# Designing a minibinder against a bacterial nucleotidyltransferase family protein

How does a small protein grip the exposed edge of a strand? The backbone there offers hydrogen bonds, but water already satisfies them, and the surrounding side chains mix oily groups with charged ones. A binder must displace that water and give each group a suitable neighbour.

The target is a bacterial nucleotidyltransferase family protein: MLRALSAAGADFLLVGAYAMAAHGVPRATGDLDIWVRPARDNAARVLRALATFGAPLGDLTAADLATPGTVFQLGLAPRRIDILTAIDGVTFETAWRRRVRGHLDDVNVPVIGRTELLRNKRVLGRPKDLVDIGLLARRPARKKRPPRRPRSRR

The starting design is an 85-residue minibinder: MLNYDAILIIKGGKIPFKILIYFNANKESFKKALKSVFEILKKKMSEKEAKEIIKKLKKLPALKNGKQIKKDEKGKIIIEVKKLK

Co-folded model of the target and the binder:
Amino acid sequence: MLRALSAAGADFLLVGAYAMAAHGVPRATGDLDIWVRPARDNAARVLRALATFGAPLGDLTAADLATPGTVFQLGLAPRRIDILTAIDGVTFETAWRRRVRGHLDDVNVPVIGRTELLRNKRVLGRPKDLVDIGLLARRPARKKRPPRRPRSRR
Amino acid sequence: MLNYDAILIIKGGKIPFKILIYFNANKESFKKALKSVFEILKKKMSEKEAKEIIKKLKKLPALKNGKQIKKDEKGKIIIEVKKLK
Repeated sequence: MLRALSAAGADFLLVGAYAMAAHGVPRATGDLDIWVRPARDNAARVLRALATFGAPLGDLTAADLATPGTVFQLGLAPRRIDILTAIDGVTFETAWRRRVRGHLDDVNVPVIGRTELLRNKRVLGRPKDLVDIGLLARRPARKKRPPRRPRSRR
Repeated sequence: MLNYDAILIIKGGKIPFKILIYFNANKESFKKALKSVFEILKKKMSEKEAKEIIKKLKKLPALKNGKQIKKDEKGKIIIEVKKLK
């Protein structure tokens, strides 16, 4: 999925569990949460990437992907891919400007920045989000660690 | 590659949102899709409101008849479940 989005030139950010791992808080997960820029030109690129990936697209439109608030979910159990056009508390443009580089399966991928990830978690405010806020705050100011990711299974 | 035979579509009225989830037309896959819907809806509405939508989804007849559309007139929630093939 990530290679297809990159090849199509789509603007996207990894969020969720893989973003936590990118910021030094490893998570065991089968879920891949991808936040795409909700804009008409990017929607066309995302649709091309989904078509290349082999997703059934009869009910997902460019207008859906250009509109904040769409959740498109696909995947084989237990592995899941979520395509999102919005997250709570952060605009795509703000997160895009503060994006960081991550590595997943030897692919350079853009990841939501730490500040924006924290802001999203504060707005959600669930008990697991409060735990995540605490874990992200533990990082030493002097120490730059590469994000840890789940082992690739190929 | 991807082999789904059904889609669940939920649209909000007053607060615009759209949820699209592919699944297989069997009991186990539908249960998983409902779990995913519930987790997404809890981010957009109260848990009580989300449970009412899940309750309506569980009452839908078998997908043998193809496309089904439910409309919650009070919240203007549109629910569509249909076979793809």

Every structure and binding effect described here is computed, not measured.

Initially, the binder's second strand, including K18, L20 and Y22, pairs with target G69, V71 and Q73. Its N-terminal loop lies near target F53, P56 and G75, and its first helix reaches target V71 and R80. Each variant mutates the current lead, the best design so far, and is compared with it.

## S29N+K35E

What follows from S29N+K35E in the binder's first helix?

Prediction: The pair is expected to help, and becomes the current lead. Binder S29 had no lasting contact, whereas N29 rests against target L76. Position 35 stays clear of the target despite its charge reversal. Binder L2 also gains a backbone hydrogen bond to target G54. Broader coverage may explain the gain, but neither mutation is tested alone.

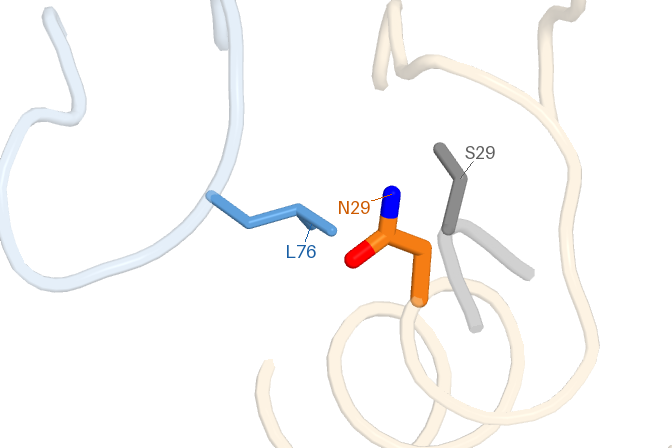
S29N beside target L76, with the old side chain gray, the new one orange and target residues blue. Dashes in these pictures mark polar contacts in a single prediction; the description keeps to bonds found in a majority of the models.

## K18I+S36V

Can two polar side chains turn hydrophobic, as in K18I+S36V?

Prediction: This is expected to hurt badly. On the pairing strand, binder K18 made a salt bridge with target D64 and a backbone hydrogen bond with target G69; I18 loses both. In the helix, V36 cannot reproduce serine's hydrogen bond to target Q73. Both changes plausibly leave polar groups short of partners.

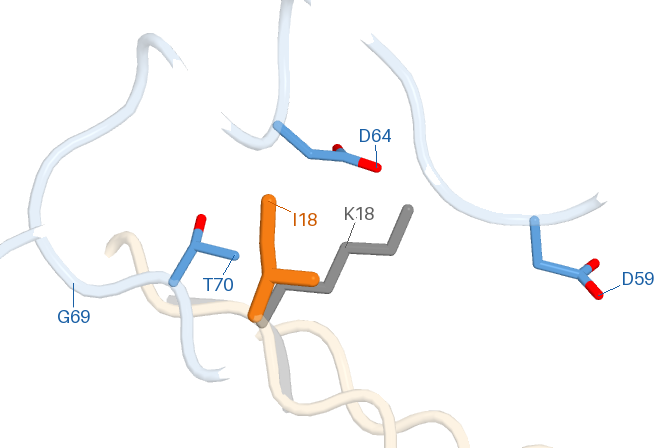
K18I with target D59, D64, G69 and T70.

## Y4V+L20S

What happens when Y4V+L20S shrinks a loop residue and a strand residue?

Prediction: Expect it to hurt greatly. Binder Y4 covered target P56, L74 and G75, but valine reaches only P56. Binder S20 keeps the strand pairing and hydrogen-bonds to target D59, yet gives up leucine's contact with target L60. The new polar bond seems poor compensation for the lost nonpolar surface.

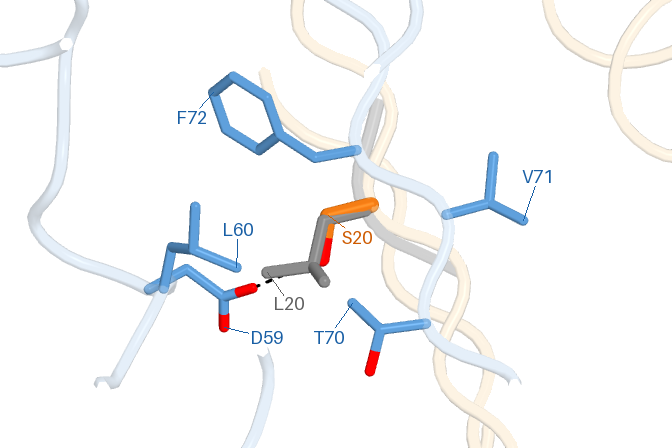
L20S with target D59, L60, V71 and F72.

## K18Y+K43E

How does the binder fare with two lysines replaced, in K18Y+K43E?

Prediction: The variant is expected to hurt severely, and its placement on the target is uncertain. Binder K43, in the helix, lay against target L124 and near the like charge of R126, so glutamate looks chemically reasonable. Tyrosine at 18, however, cannot form a salt bridge with target D64. Without a reliable structure, the cause remains open.

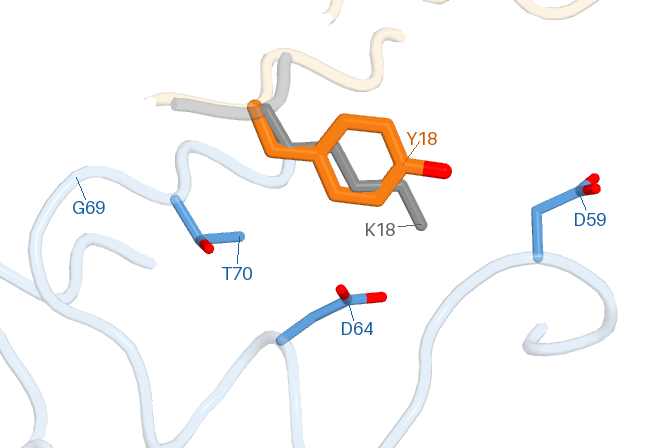
K18Y with target D59, D64, G69 and T70.

## Y4F+I19F

What do the two phenylalanines of Y4F+I19F bring?

Prediction: They are expected to hurt. Binder F4 keeps tyrosine's nonpolar contacts but lacks the hydroxyl that bonded to the backbone of target G75. On the pairing strand, F19 leans on target V71, which I19 only grazed, while binder I40 loses that contact. The ring may simply displace an existing partner.

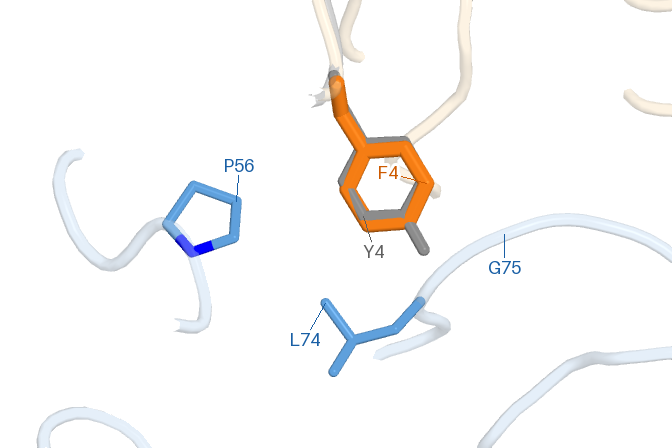
Y4F with target P56, L74 and G75.

## I7L+I9F

Does reshaping the binder's first strand with I7L+I9F matter?

Prediction: Little change is expected, so the current lead stays. Both isoleucines touched target D59; L7 still does, while F9 makes no lasting contact. Hydrogen bonds elsewhere are both gained and lost. Nonpolar contact with this aspartate may contribute little.

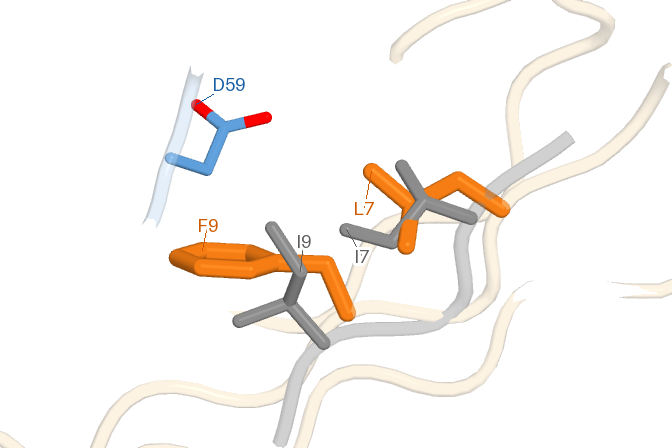
I7L+I9F near target D59.

## Y22W+S36Y

What comes of the larger aromatics in Y22W+S36Y?

Prediction: Binding is expected to be badly hurt, and no trustworthy arrangement emerges. Binder Y22 sat against target P56, F72 and L74 and hydrogen-bonded to D59, while little S36 bonded to target Q73. Crowding at either position is possible but cannot be confirmed.

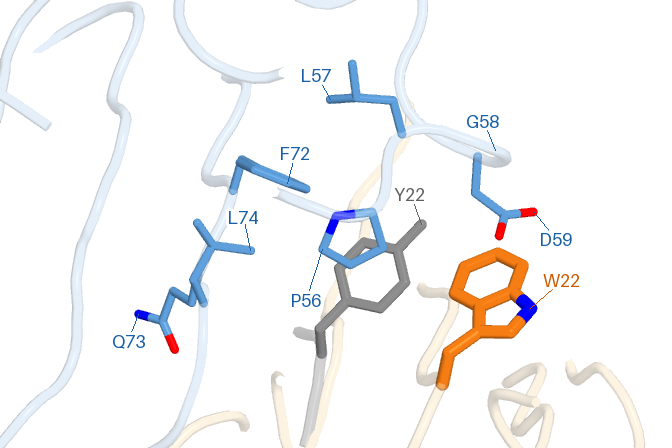
Y22W, overlaid on the earlier design's pose, with target P56, D59, F72 and L74.

## Y4H+S36Q

And if polar residues replace polar residues, as in Y4H+S36Q?

Prediction: The exchange is expected to hurt. Binder Q36 keeps the bond to target Q73, adds hydrogen bonds to R80 and the A77 backbone, and touches L76. Binder H4, though, loses target P56 and the hydrogen bond to G75, and the binder's N-terminus releases target G54. Losses in the loop may outweigh gains in the helix.

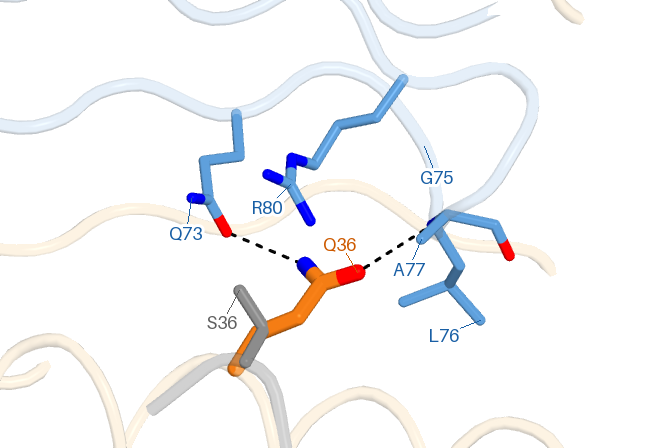
S36Q with target Q73, L76, A77 and R80.

## I7V+I15K+L20I

Where does I7V+I15K+L20I, with two conservative changes and an added charge, leave the design?

Prediction: Together these are expected to help, and all three carry forward. Binder I20 retains leucine's contacts with target D59 and L60 and adds F72. V7 draws back from target D59, and loop position 15 remains away from the target. Isoleucine favors strands and suits this nonpolar patch, making it a plausible contributor, though its effect is not isolated.

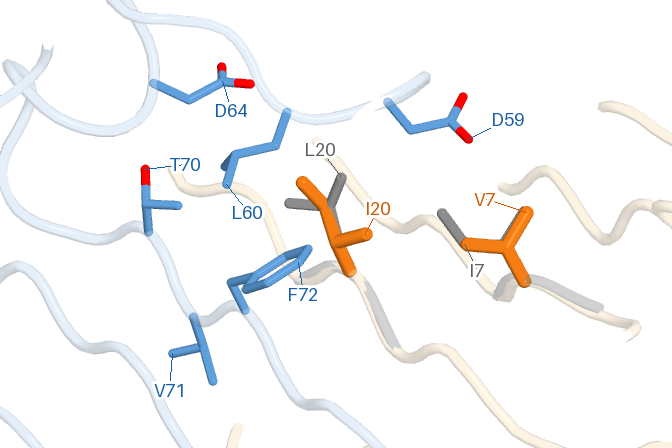
L20I+I7V with target D59, L60, V71 and F72.

## I20M+Y22E+N29W

What does I20M+Y22E+N29W do across strand and helix?

Prediction: It is expected to hurt substantially, and the binder docks differently. Binder positions 20 and 22 lose their backbone pairing: M20 only brushes target D59, and E22 has no stable partner. Binder W29 meets target G75 and R80 instead of L76. A carboxylate probably suits the surface around target P56 and F72 poorly.

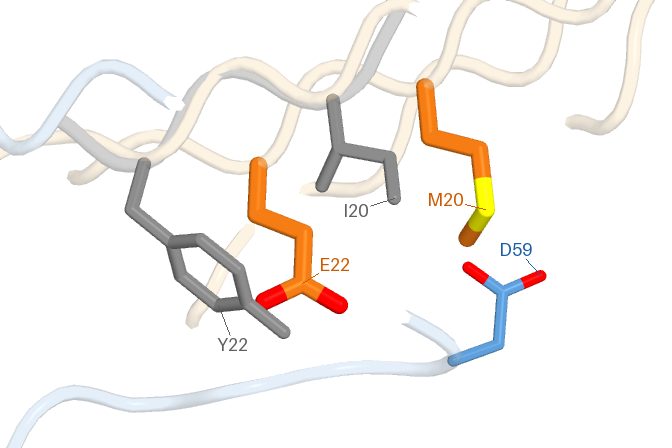
Y22E+I20M near target D59, with the old binder overlaid on the new pose.

## I9N+N29F+K43F

Suppose I9N+N29F+K43F makes the first strand more polar and the helix more oily?

Prediction: The combination is expected to hurt heavily, leaving the binder's position unresolved. Previously, binder I9 touched target D59, N29 touched target L76, and K43 touched target L124. Asparagine might weaken the binder's sheet, or the rings might not fit; the old contacts cannot decide.

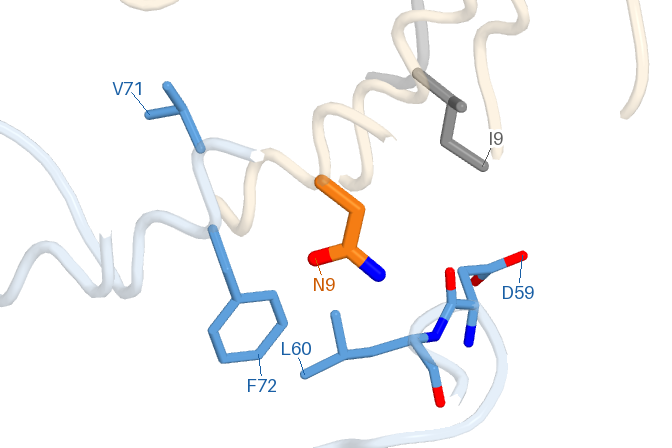
I9N, overlaid on the earlier design's pose, with target D59, L60, V71 and F72.

## I9Y+I20M

What is the effect of I9Y+I20M on the two strands?

Prediction: These mutations are expected to hurt a great deal. Binder M20 preserves the pairing and its contacts with target L60 and F72, but both mutated positions lose target D59. Binder K18 gains a salt bridge to D59 while losing its bond to target G69. Such modest shifts do not explain so large a drop.

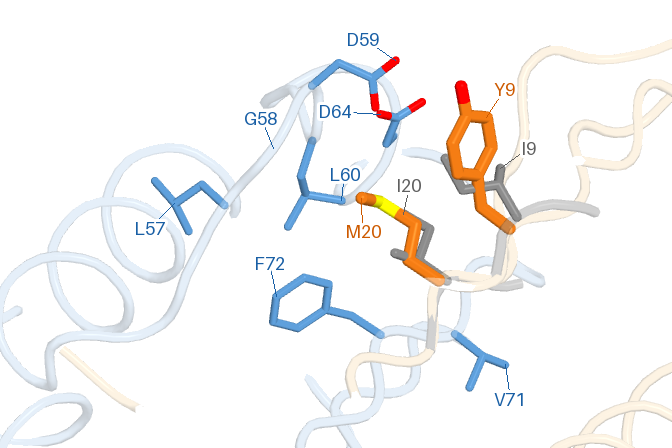
I20M+I9Y with target D59, L60, V71 and F72.

## K18H+N29E+A33L

How does K18H+N29E+A33L play out?

Prediction: Expect it to hurt sharply, with the binder shifting on the target. In the helix, E29 keeps contact with target L76 and L33 presses closer than alanine did. Binder H18, however, loses all of lysine's contacts, including the backbone pairing. Being shorter and mostly neutral, histidine is probably a poor partner for target D64.

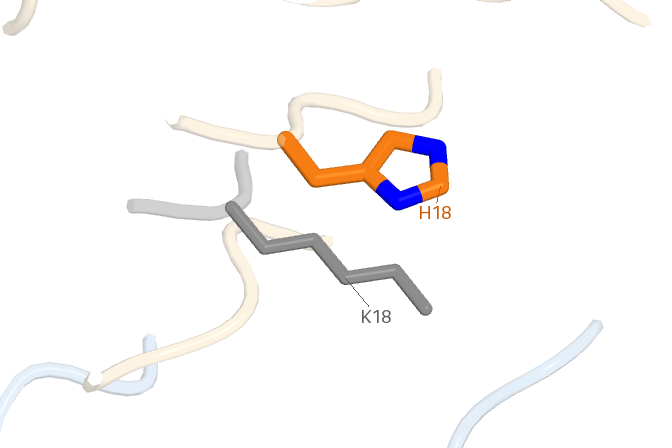
K18H, with the old binder overlaid on the new pose and no target residue near enough to draw.

## L2R+I21F+Y22I

What results when L2R+I21F+Y22I alters both the N-terminal loop and the pairing strand?

Prediction: The trio is expected to hurt considerably. Binder L2 lay along target F53, G54 and A55; R2 abandons them and approaches target R79, a like charge. Binder F21 still touches target Q73. I22 retains tyrosine's nonpolar contacts and pairing, but not its bonds to target D59. The arginine is a likely culprit, although it is not tested separately.

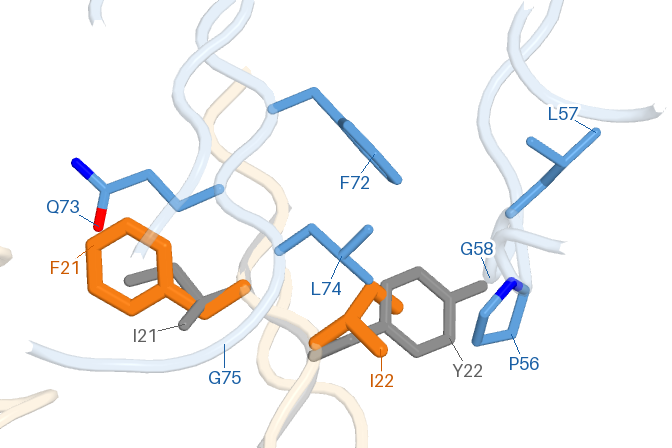
Y22I+I21F with target P56, F72, Q73 and L74.

## I20P+Y22K

Can the pairing strand accommodate I20P+Y22K?

Prediction: This is expected to hurt severely, with no dependable model of the complex. Binder I20 paired with target V71 and Q73, and proline lacks the backbone NH needed to do so fully. K22 would put a charge where tyrosine met target P56, F72 and L74. Either could be disruptive.

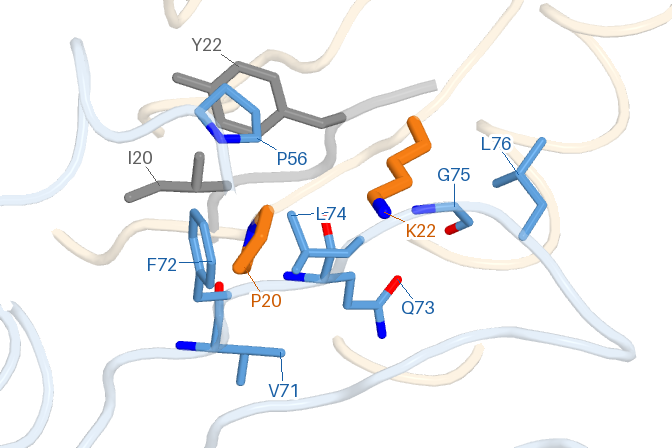
Y22K+I20P, overlaid on the earlier design's pose, with target P56, V71, F72 and Q73.

## K18Y+I21N

What about K18Y+I21N along the same strand?

Prediction: A large loss is expected; the pair should hurt. Binder N21 keeps isoleucine's contact with target Q73 and adds a hydrogen bond. Binder Y18 touches target D64 and T70, but forfeits the salt bridge and the bond to target G69. Every variant replacing K18 fares much worse, suggesting that its charge matters, though each carries other mutations.

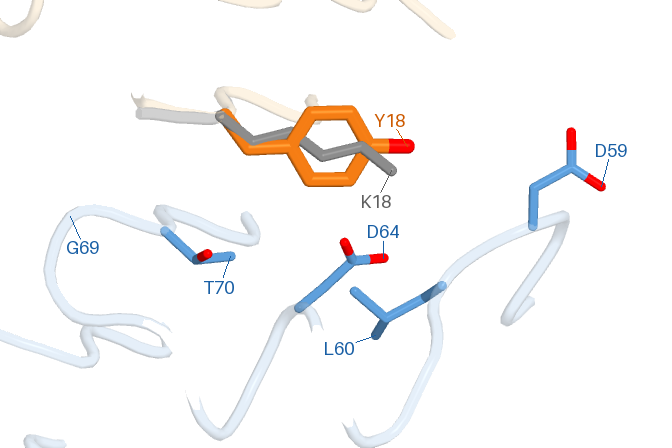
K18Y with target D59, D64, G69 and T70.

## Y22V+P61S

What happens with Y22V+P61S, which trims a strand residue and replaces a loop proline?

Prediction: The change is expected to help, and it becomes the current lead. Binder V22 keeps target P56 and F72 and the backbone bonds to Q73 and G75, while losing L74 and the bonds to D59. Binder K18 now forms salt bridges with both target D59 and D64, and binder L84 reaches target P56. Position 61 makes no lasting contact before or after. Valine may let the sheet settle more comfortably, but P61S could contribute through the fold.

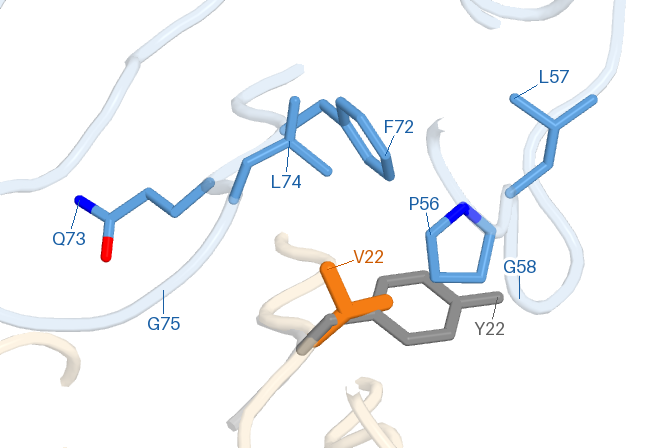
Y22V with target P56, F72, Q73, L74 and G75.

## What this target wants from a binder

The best design overall carries I7V+I15K+L20I+Y22V+S29N+K35E+P61S. It is predicted to bind far better than the start, with a confidently modelled interface.

Its sequence is: MLNYDAVLIIKGGKKPFKIIIVFNANKENFKKALESVFEILKKKMSEKEAKEIIKKLKKLSALKNGKQIKKDEKGKIIIEVKKLK

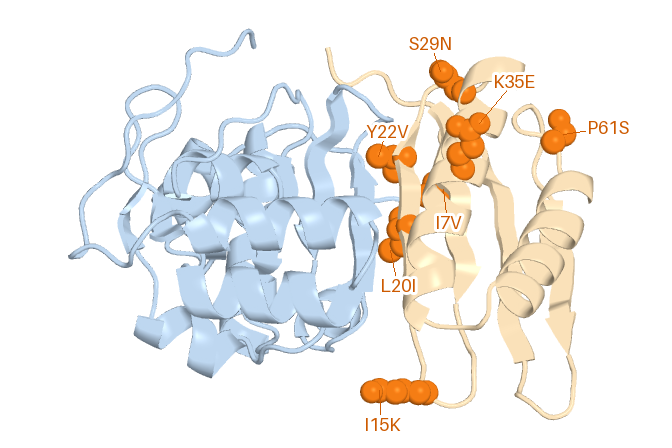
The final complex, with the target pale blue, the binder pale orange and side chains that differ from the start as orange spheres.

The predictions favor a binder strand paired with target G69, V71, Q73 and G75. Along it, they favor lysine at 18, facing target D59 and D64, and compact, branched hydrophobic residues at 20 and 22: isoleucine against target L60 and F72, and valine against target P56 and F72.

Around that strand, they favor binder L2 beside target F53, Y4 over target P56 and L74, N29 against target L76, and S36 bonded to target Q73. Every variant replacing Y4 fares worse, yet the final design loses its hydrogen bond to target G75, so that bond alone does not account for the preference.

The predictions argue against removing the charge at binder position 18, putting proline, serine or methionine at 20, placing a charge or tryptophan at 22, and putting arginine at 2. Because the mutations always come in groups, these preferences are inferences, and added contacts alone do not guarantee better predicted binding.